Fitting an antibody to the charged and greasy surface of PqqD

This site on PqqD, the pyrroloquinoline quinone biosynthesis peptide chaperone from Pseudonocardia, posed a mixed chemical problem. Its strands offered valines and a leucine, while arginines and acidic residues lay nearby. A binder had to cover the greasy surface without stranding charges or backbone groups away from water.

Target sequence: MREISGDARPRLGPHVRMRPDRATGGYVLLGPETVVVLNQTGHAVLRLCDGERTVDQIVTSLVAGFDGAEEQTIRGQVHDYLARLADRNLVAL

Starting antibody Fv: VH: EVTLKESGPALVKPTQTLTLTCTFSGFSLSEEGVGVGWIRQPPGKALEWLANIYSNDIKFYNPSLKNRLTISKDTSKNQVVLTMTNMDPVDTATYYCARLEYLYIDVWGQGTMVTVSS VL: DIQMTQSPSSLSASVGDRVTITCLASEDIDDNLAWYQQKPGKAPKLLIYAADTLESGVPSRFSGSGSGTDYTLTISSLQPEDFATYYCQQGFITPLTFGGGTKVEIK

Backbone model:
């Protein structure tokens, strides 16, 4: 598992875009050679990946958006999602 | 009602190029995310994905085979064509085309058996 | 690539038995799992998509469950027409990958 600094400023990889997926009602990431189906958490994380926000700021925004959300749980989910997508060059850290 | 039908040669010699055509009806390749894919199944073995093509002409290939595969479409004829170069006896399989919405496969063609032998 | 490990590779059961087939993904696939039934000489037929959603026209004795990396197809009361090979398939990320199949034989 790739380690991700809280100071990293993630963005979508080159030529990667997010599109609605009608079969699932969710979203996909479309890369040059890859398609990934996003769940609700993945979509929430990636819409904040603008190259300006740090991972710490993304976690804070997601925690603020949910009543009773635990920062440790949200941080774990953000780390896992970004690491898996960065390993596939769909996210740049 | 959605149908897909595969056509092409039943017998191919090693090193030759296989060309398969999928003719479909009951839908068109017109909406984003709607596509046609190819999957093969060697006799008595598991299914293996080959390639997808979507309405906006975006294409994805199985990385293990991408140097051998080309997928294209003719929207006016409701056809998708797969070519696979340098055929080998291990490529003997039933080849299916199928309808997709992104990575969701919902309707399969009947399949066509392709034998590769001297 | 996400590897799909399906078990058992084959099983025999009697009519009326509860049958359970498992599929393990090498990483989390976010419930993007489909189950197919394939009878000899025929194309696969979609049974379940999104891990637990039954395709239209599929008998209710078929059900899917699981999450993350671990998924299960259940046939609650096996019928003679359920003799087939069953495949799981992840639809989370390209390349699409299939399990090795489970052959169900009726005694």
């Amino acid at each position: 598992m790739r380690e991700i600094s809280g100071d990293a400023r993630p963005r979508l990889g080159p030529h990667v875009r997010m599109r609605p997926d009608r079969a699932t009602g969710g979203y996909v990431l479309l890369g040059p050679e890859t398609v990934v189906v996003l769940n609700q958490t993945g979509h929430a994380v990636l819409r904040l990946c603008d190259g300006e926000r740090t991972v710490d700021q993304i976690v804070t925004s997601l925690v603020a958006g949910f009543d009773g959300a635990e920062e440790q749980t949200i941080r774990g989910q953000v780390h896992d999602y970004l690491a898996r997508l960065a390993d596939r060059n769909l996210v740049a850290l | 009602e959605v149908t897909l039908k595969e056509s092409g040669p039943a017998l191919v010699k090693p090193t030759q190029t296989l060309t398969l055509t999928c003719t479909f009806s009951g839908f068109s390749l017109s909406e984003e995310g709607v596509g046609v894919g190819w999957i093969r199944q060697p006799p008595g073995k598991a299914l293996e994905w080959l390639a997808n093509i979507y309405s906006n002409d975006i294409k994805f290939y199985n990385p293990s085979l991408k140097n051998r595969l080309t997928i294209s479409k003719d929207t006016s004829k409701n056809q998708v064509v797969l070519t696979m170069t340098n055929m080998d006896p291990v490529d003997t399989a039933t080849y299916y085309c199928a309808r997709l919405e992104y990575l969701y496969i919902d309707v399969w063609g009947q399949g066509t058996m392709v034998t590769v032998s001297s | 690539d996400i590897q799909m490990t399906q078990s058992p590779s084959s099983l025999s059961a009697s009519v009326g038995d509860r049958v359970t087939i498992t599929c393990l993904a090498s990483e989390d696939i976010d419930d993007n799992l489909a189950w197919y039934q394939q009878k000899p000489g025929k194309a696969p037929k979609l049974l379940i998509y999104a891990a637990d959603t039954l395709e239209s026209g599929v008998p209710s004795r078929f059900s899917g469950s699981g999450s993350g990396t671990d998924y299960t197809l259940t046939i609650s009361s096996l019928q003679p027409e359920d003799f087939a090979t069953y495949y799981c398939q992840q639809g989370f990320i390209t390349p699409l990958t299939f399990g090795g199949g489970t052959k169900v034989e009726i005694k």

All structures and binding effects described here were computed, and none was measured. Numbering is sequential along each chain, not by an antibody scheme. Antibody residues are marked heavy or light, and unmarked residues belong to the target. Each design was built from and compared with the best so far, the incumbent.

1. With heavy E31W, heavy N56Y, light D28W and light N32V, predicted binding was reduced. Tryptophan at heavy 31 gave up a salt bridge to R22, and neither it nor the new tyrosine found a steady partner. The light replacements preserved a backbone hydrogen bond to R84 and packing against V37. The lost charge pair was a plausible cause, though some packing elsewhere also disappeared.

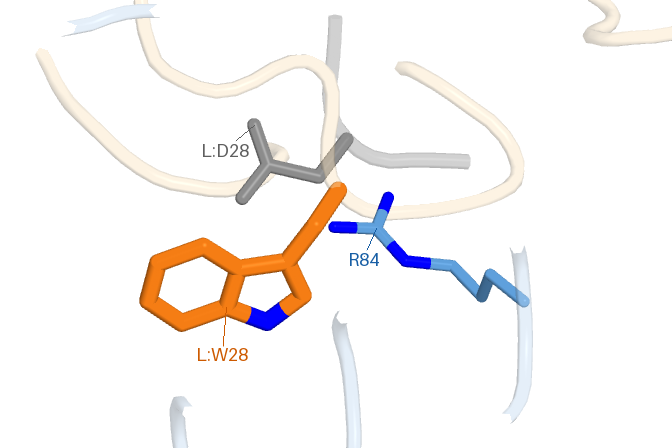
Light D28W is shown beside R84, with the old side chain gray, the new one orange and the target blue. Each close-up shows one of several predicted models, with close polar atoms joined by dashes; the text counts only contacts that most of the models share.

2. Heavy I58Q, heavy Y102F, heavy L103G and light F92Y were together predicted to be very harmful. In the incumbent, heavy L103 lay against V35 and V37, and both aromatic residues also packed against the strands. The variant could not be placed reliably. Glycine may have stripped away hydrophobic cover, but its effect was not isolated.

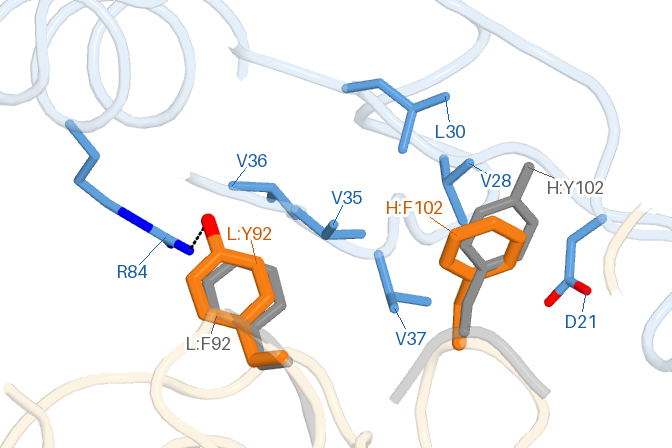
Heavy Y102F and light F92Y appear with D21, V28, L30, V35 to V37 and R84.

3. Light T94M alone had a negative predicted effect. Threonine had packed against V35 and hydrogen-bonded to its backbone through both main chain and side chain. Methionine kept the main-chain bond and added one to T34, but lost the packing and the hydroxyl's bond. A small polar side chain seemed to suit this strand edge.

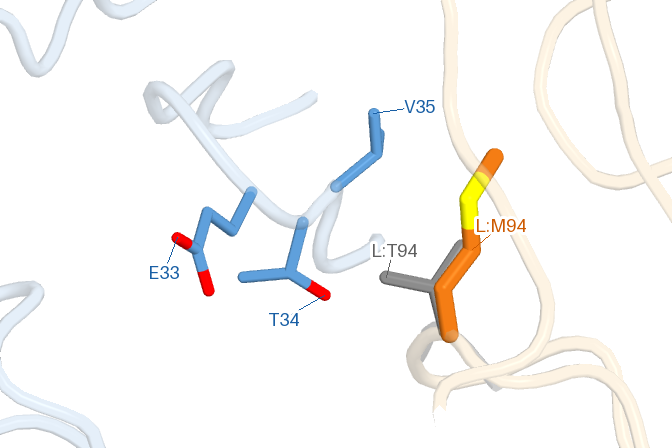
Light T94M is drawn with E33, T34 and V35.

4. Combining heavy E32Y, heavy F60K, heavy E101W and light G91M greatly reduced predicted binding. Heavy E32 had formed a salt bridge with R19, and heavy F60 had covered E33, T34 and V35. Removing that charge and ring could have been costly, but no dependable structure emerged to show it.

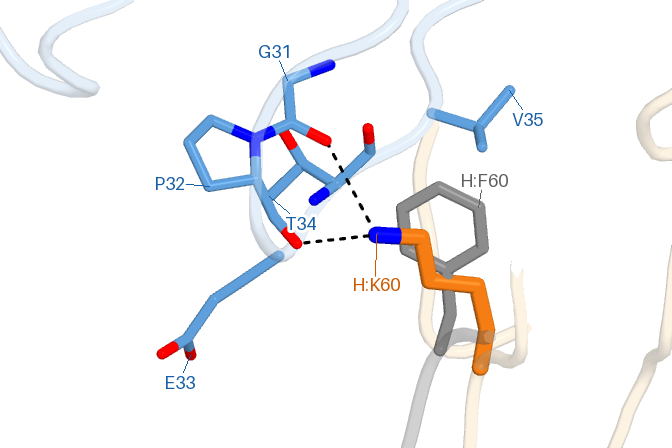
Heavy F60K is shown with the target stretch from G31 to V35.

5. For heavy Y102K with light T94F, the predicted effect was strongly negative. The tyrosine had rested on D21, V28 and L30, a partly greasy patch that lysine might suit poorly, while phenylalanine lacked the hydroxyl that bonded to V35. The new arrangement was too uncertain to blame either.

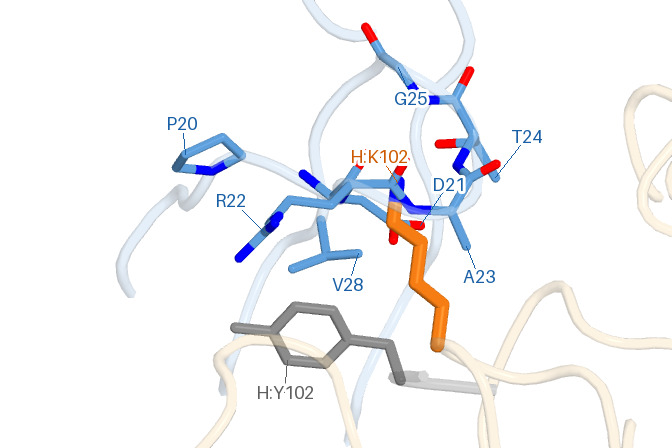
Heavy Y102K, laid onto the incumbent's pose, appears with P20 to G25 and V28.

6. Heavy I58K, heavy Y102L, light G91Y and light T94I sharply reduced predicted binding. No trustworthy pose was found. Tyrosine added bulk where light G91 had only grazed V37, and isoleucine removed the threonine hydroxyl, but any of the replacements could have contributed.

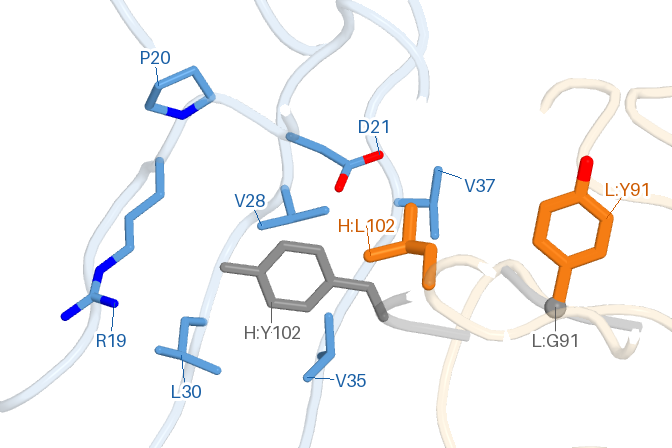
Heavy Y102L and light G91Y are shown among target residues including D21, V28, L30, V35 and V37.

7. On its own, light E27R was predicted to be very harmful. The glutamate, in CDR-L1, had formed salt bridges with R84 and R88 on the target's helix. Reversing its charge probably turned attraction into repulsion, and the complex could no longer be modelled with confidence.

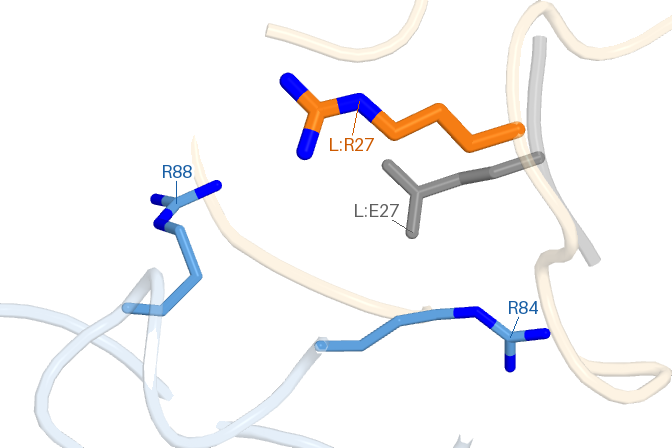
Light E27R is drawn with R84 and R88.

8. With light D28E and light F92W, predicted binding was improved. Tryptophan in CDR-L3 kept the backbone pairing with V37 and the packing against V36 and R84. It traded packing on V37 for another hydrogen bond to that backbone, and reached R88. The longer glutamate added packing against R84, although it approached the like-charged D80. Broader cover of the arginines may have explained the gain, and this pair became the incumbent.

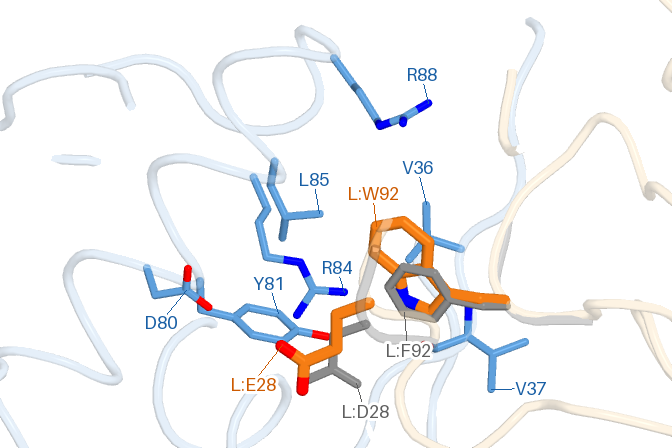
Light F92W and light D28E appear with target residues including V36, V37, D80, R84 and R88.

9. Heavy I58L, light N32A, light W92F and light T94I had a negative predicted effect. Returning to phenylalanine surrendered the R88 contact and the extra bond to V37. Isoleucine at light 94 lost the hydrogen bonds to V35 and merely brushed the strand, while alanine still packed against V37. A looser hold on the strand edge was the likeliest explanation.

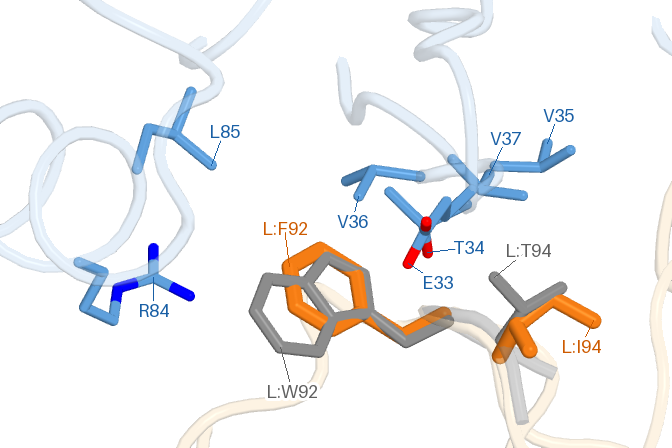
Light W92F and light T94I are shown with E33 to V37, R84 and L85.

10. Pairing heavy F60T with light T94W greatly reduced predicted binding. Both original residues had touched V35, so the design shrank one of its neighbours and enlarged another. The swaps evidently did not compensate, though the new contacts could not be established.

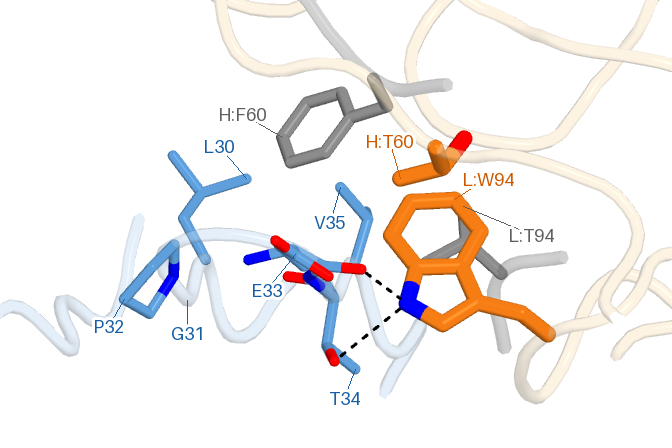
Light T94W and heavy F60T are drawn with L30 to V35.

11. Heavy I58L by itself was predicted to be helpful. Isoleucine in CDR-H2 had skimmed L30, and leucine only skimmed R17 and L30. Elsewhere, light E28 gained a salt bridge to R84. The local contacts did not explain the gain, but the leucine was carried forward.

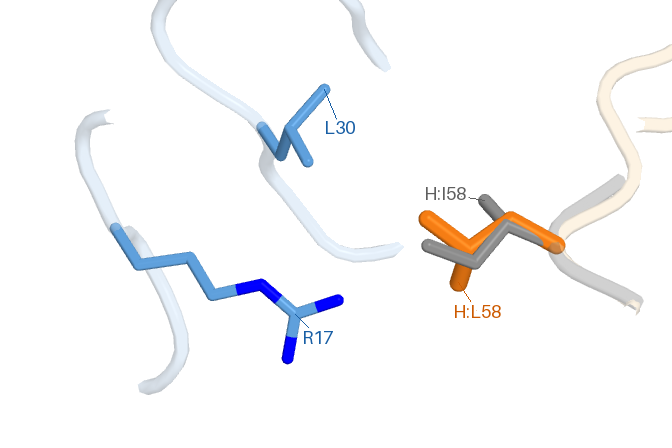
Heavy I58L appears beside R17 and L30.

12. The predicted effect of heavy E32I, heavy L58H, heavy E101D and light I93L was strongly negative. The design removed the acid paired with R19 and reshaped a side chain lying against T34, V36 and R88. Either might have mattered, but without a credible pose the cause stayed open.

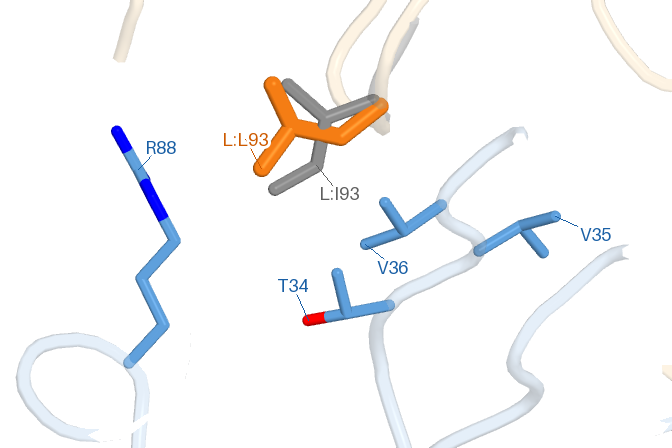
Light I93L is shown with T34, V35, V36 and R88.

13. Heavy G33F, heavy N56D, heavy E101R and heavy Y102L together improved predicted binding. Where glycine had made no lasting contact, phenylalanine packed against R19, D21 and V28, and the new aspartate formed a salt bridge with R19. Heavy 101 lost its contacts with R22 and A23, but also stopped holding an acid near D21. Leucine kept V28 and exchanged D21 and L30 for V37, perhaps making room for the new ring. All four entered the incumbent, with none individually credited.

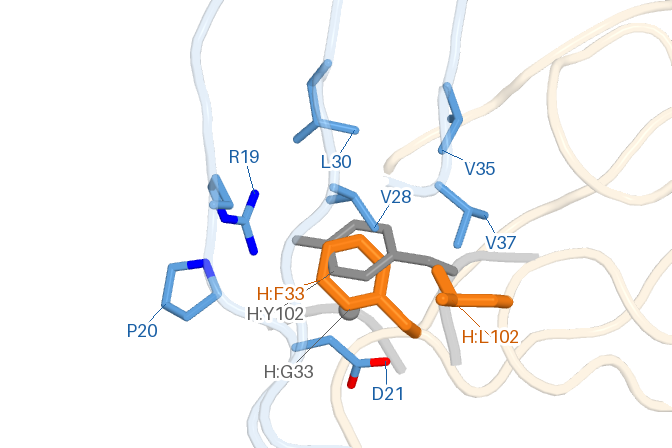
Heavy Y102L and heavy G33F are drawn among target residues including R19, D21, V28, L30 and V37.

14. Heavy F60Y, light G91Y, light W92R and light I93Y were predicted to be very harmful as a set. Arginine at light 92 kept the hydrogen bonds to V37 but lost tryptophan's packing against V36, R84 and R88. Heavy L102 and heavy L103 also came off V37. New polar contacts, including one from heavy Y60 to the G31 backbone, apparently could not replace the lost packing.

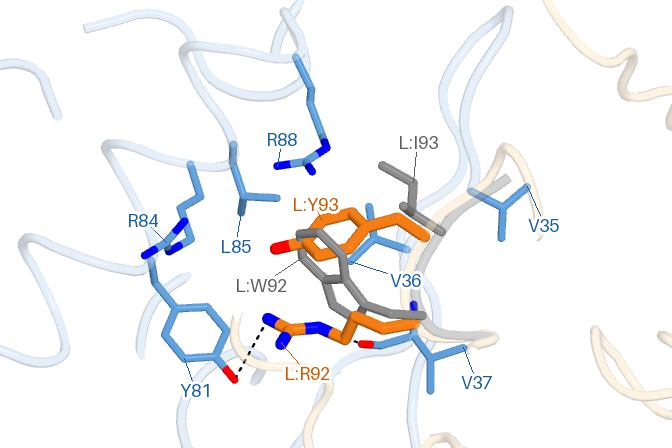
Light W92R and light I93Y appear with V35 to V37, Y81, R84, L85 and R88.

15. With heavy F33H and light T94F, predicted binding was greatly reduced. Histidine made only glancing contacts in place of phenylalanine's packing, and heavy E32 lost its salt bridge to R19. Light F94 packed against T34 and V35 but lacked threonine's side-chain hydrogen bond. Both replacements may have contributed.

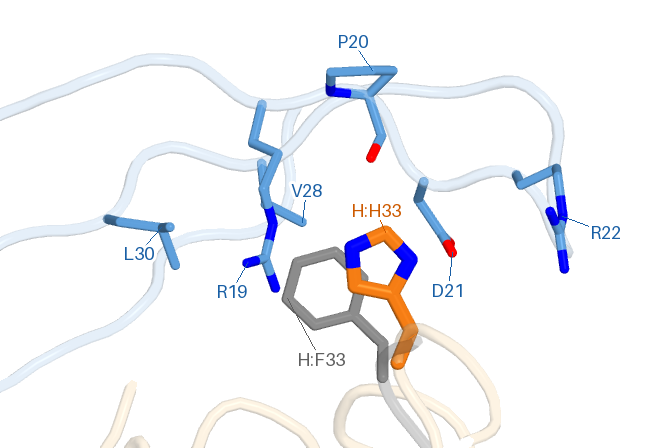
Heavy F33H is shown with R19 to R22, V28 and L30.

Design 13 was the best overall, with a confidently modelled interface and greatly improved predicted binding over the start. It carried heavy G33F, N56D, I58L, E101R and Y102L, plus light D28E and F92W.

Its sequence: VH: EVTLKESGPALVKPTQTLTLTCTFSGFSLSEEFVGVGWIRQPPGKALEWLANIYSDDLKFYNPSLKNRLTISKDTSKNQVVLTMTNMDPVDTATYYCARLRLLYIDVWGQGTMVTVSS VL: DIQMTQSPSSLSASVGDRVTITCLASEEIDDNLAWYQQKPGKAPKLLIYAADTLESGVPSRFSGSGSGTDYTLTISSLQPEDFATYYCQQGWITPLTFGGGTKVEIK

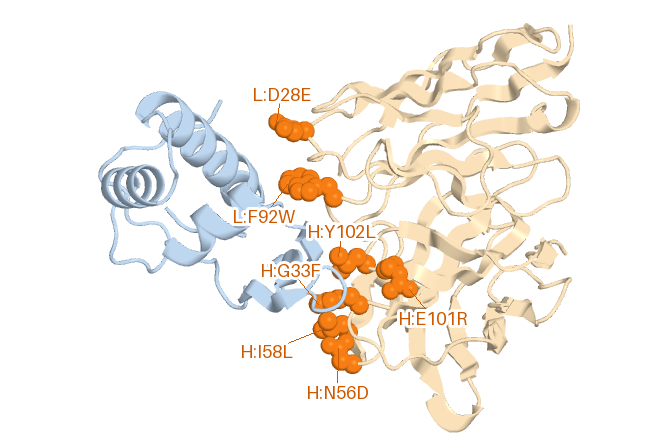
The whole final complex shows the target in pale blue and the antibody in pale orange, with changed side chains as orange spheres.

The predictions favored a binder that paired with the target's strand edge and covered its valines. Light W92 and light T94 bonded to the backbone of V37 and V35, while heavy F60, heavy L102, heavy L103 and light I93 supplied hydrophobic packing. An aromatic ring at heavy 33 extended that cover to R19 and V28. Around this core they favored complementary charges: acids at light 27 and 30 for R88 and R84, acids at heavy 32 and 56 for R19, and heavy K66 opposite E33.

The clearest things to avoid, each predicted to be harmful alone, were arginine at light 27 and methionine at light 94. Every design that replaced light T94 or heavy F60 fared worse, as did those with glycine at heavy 103 or arginine at light 92, although most of that evidence came from combined replacements.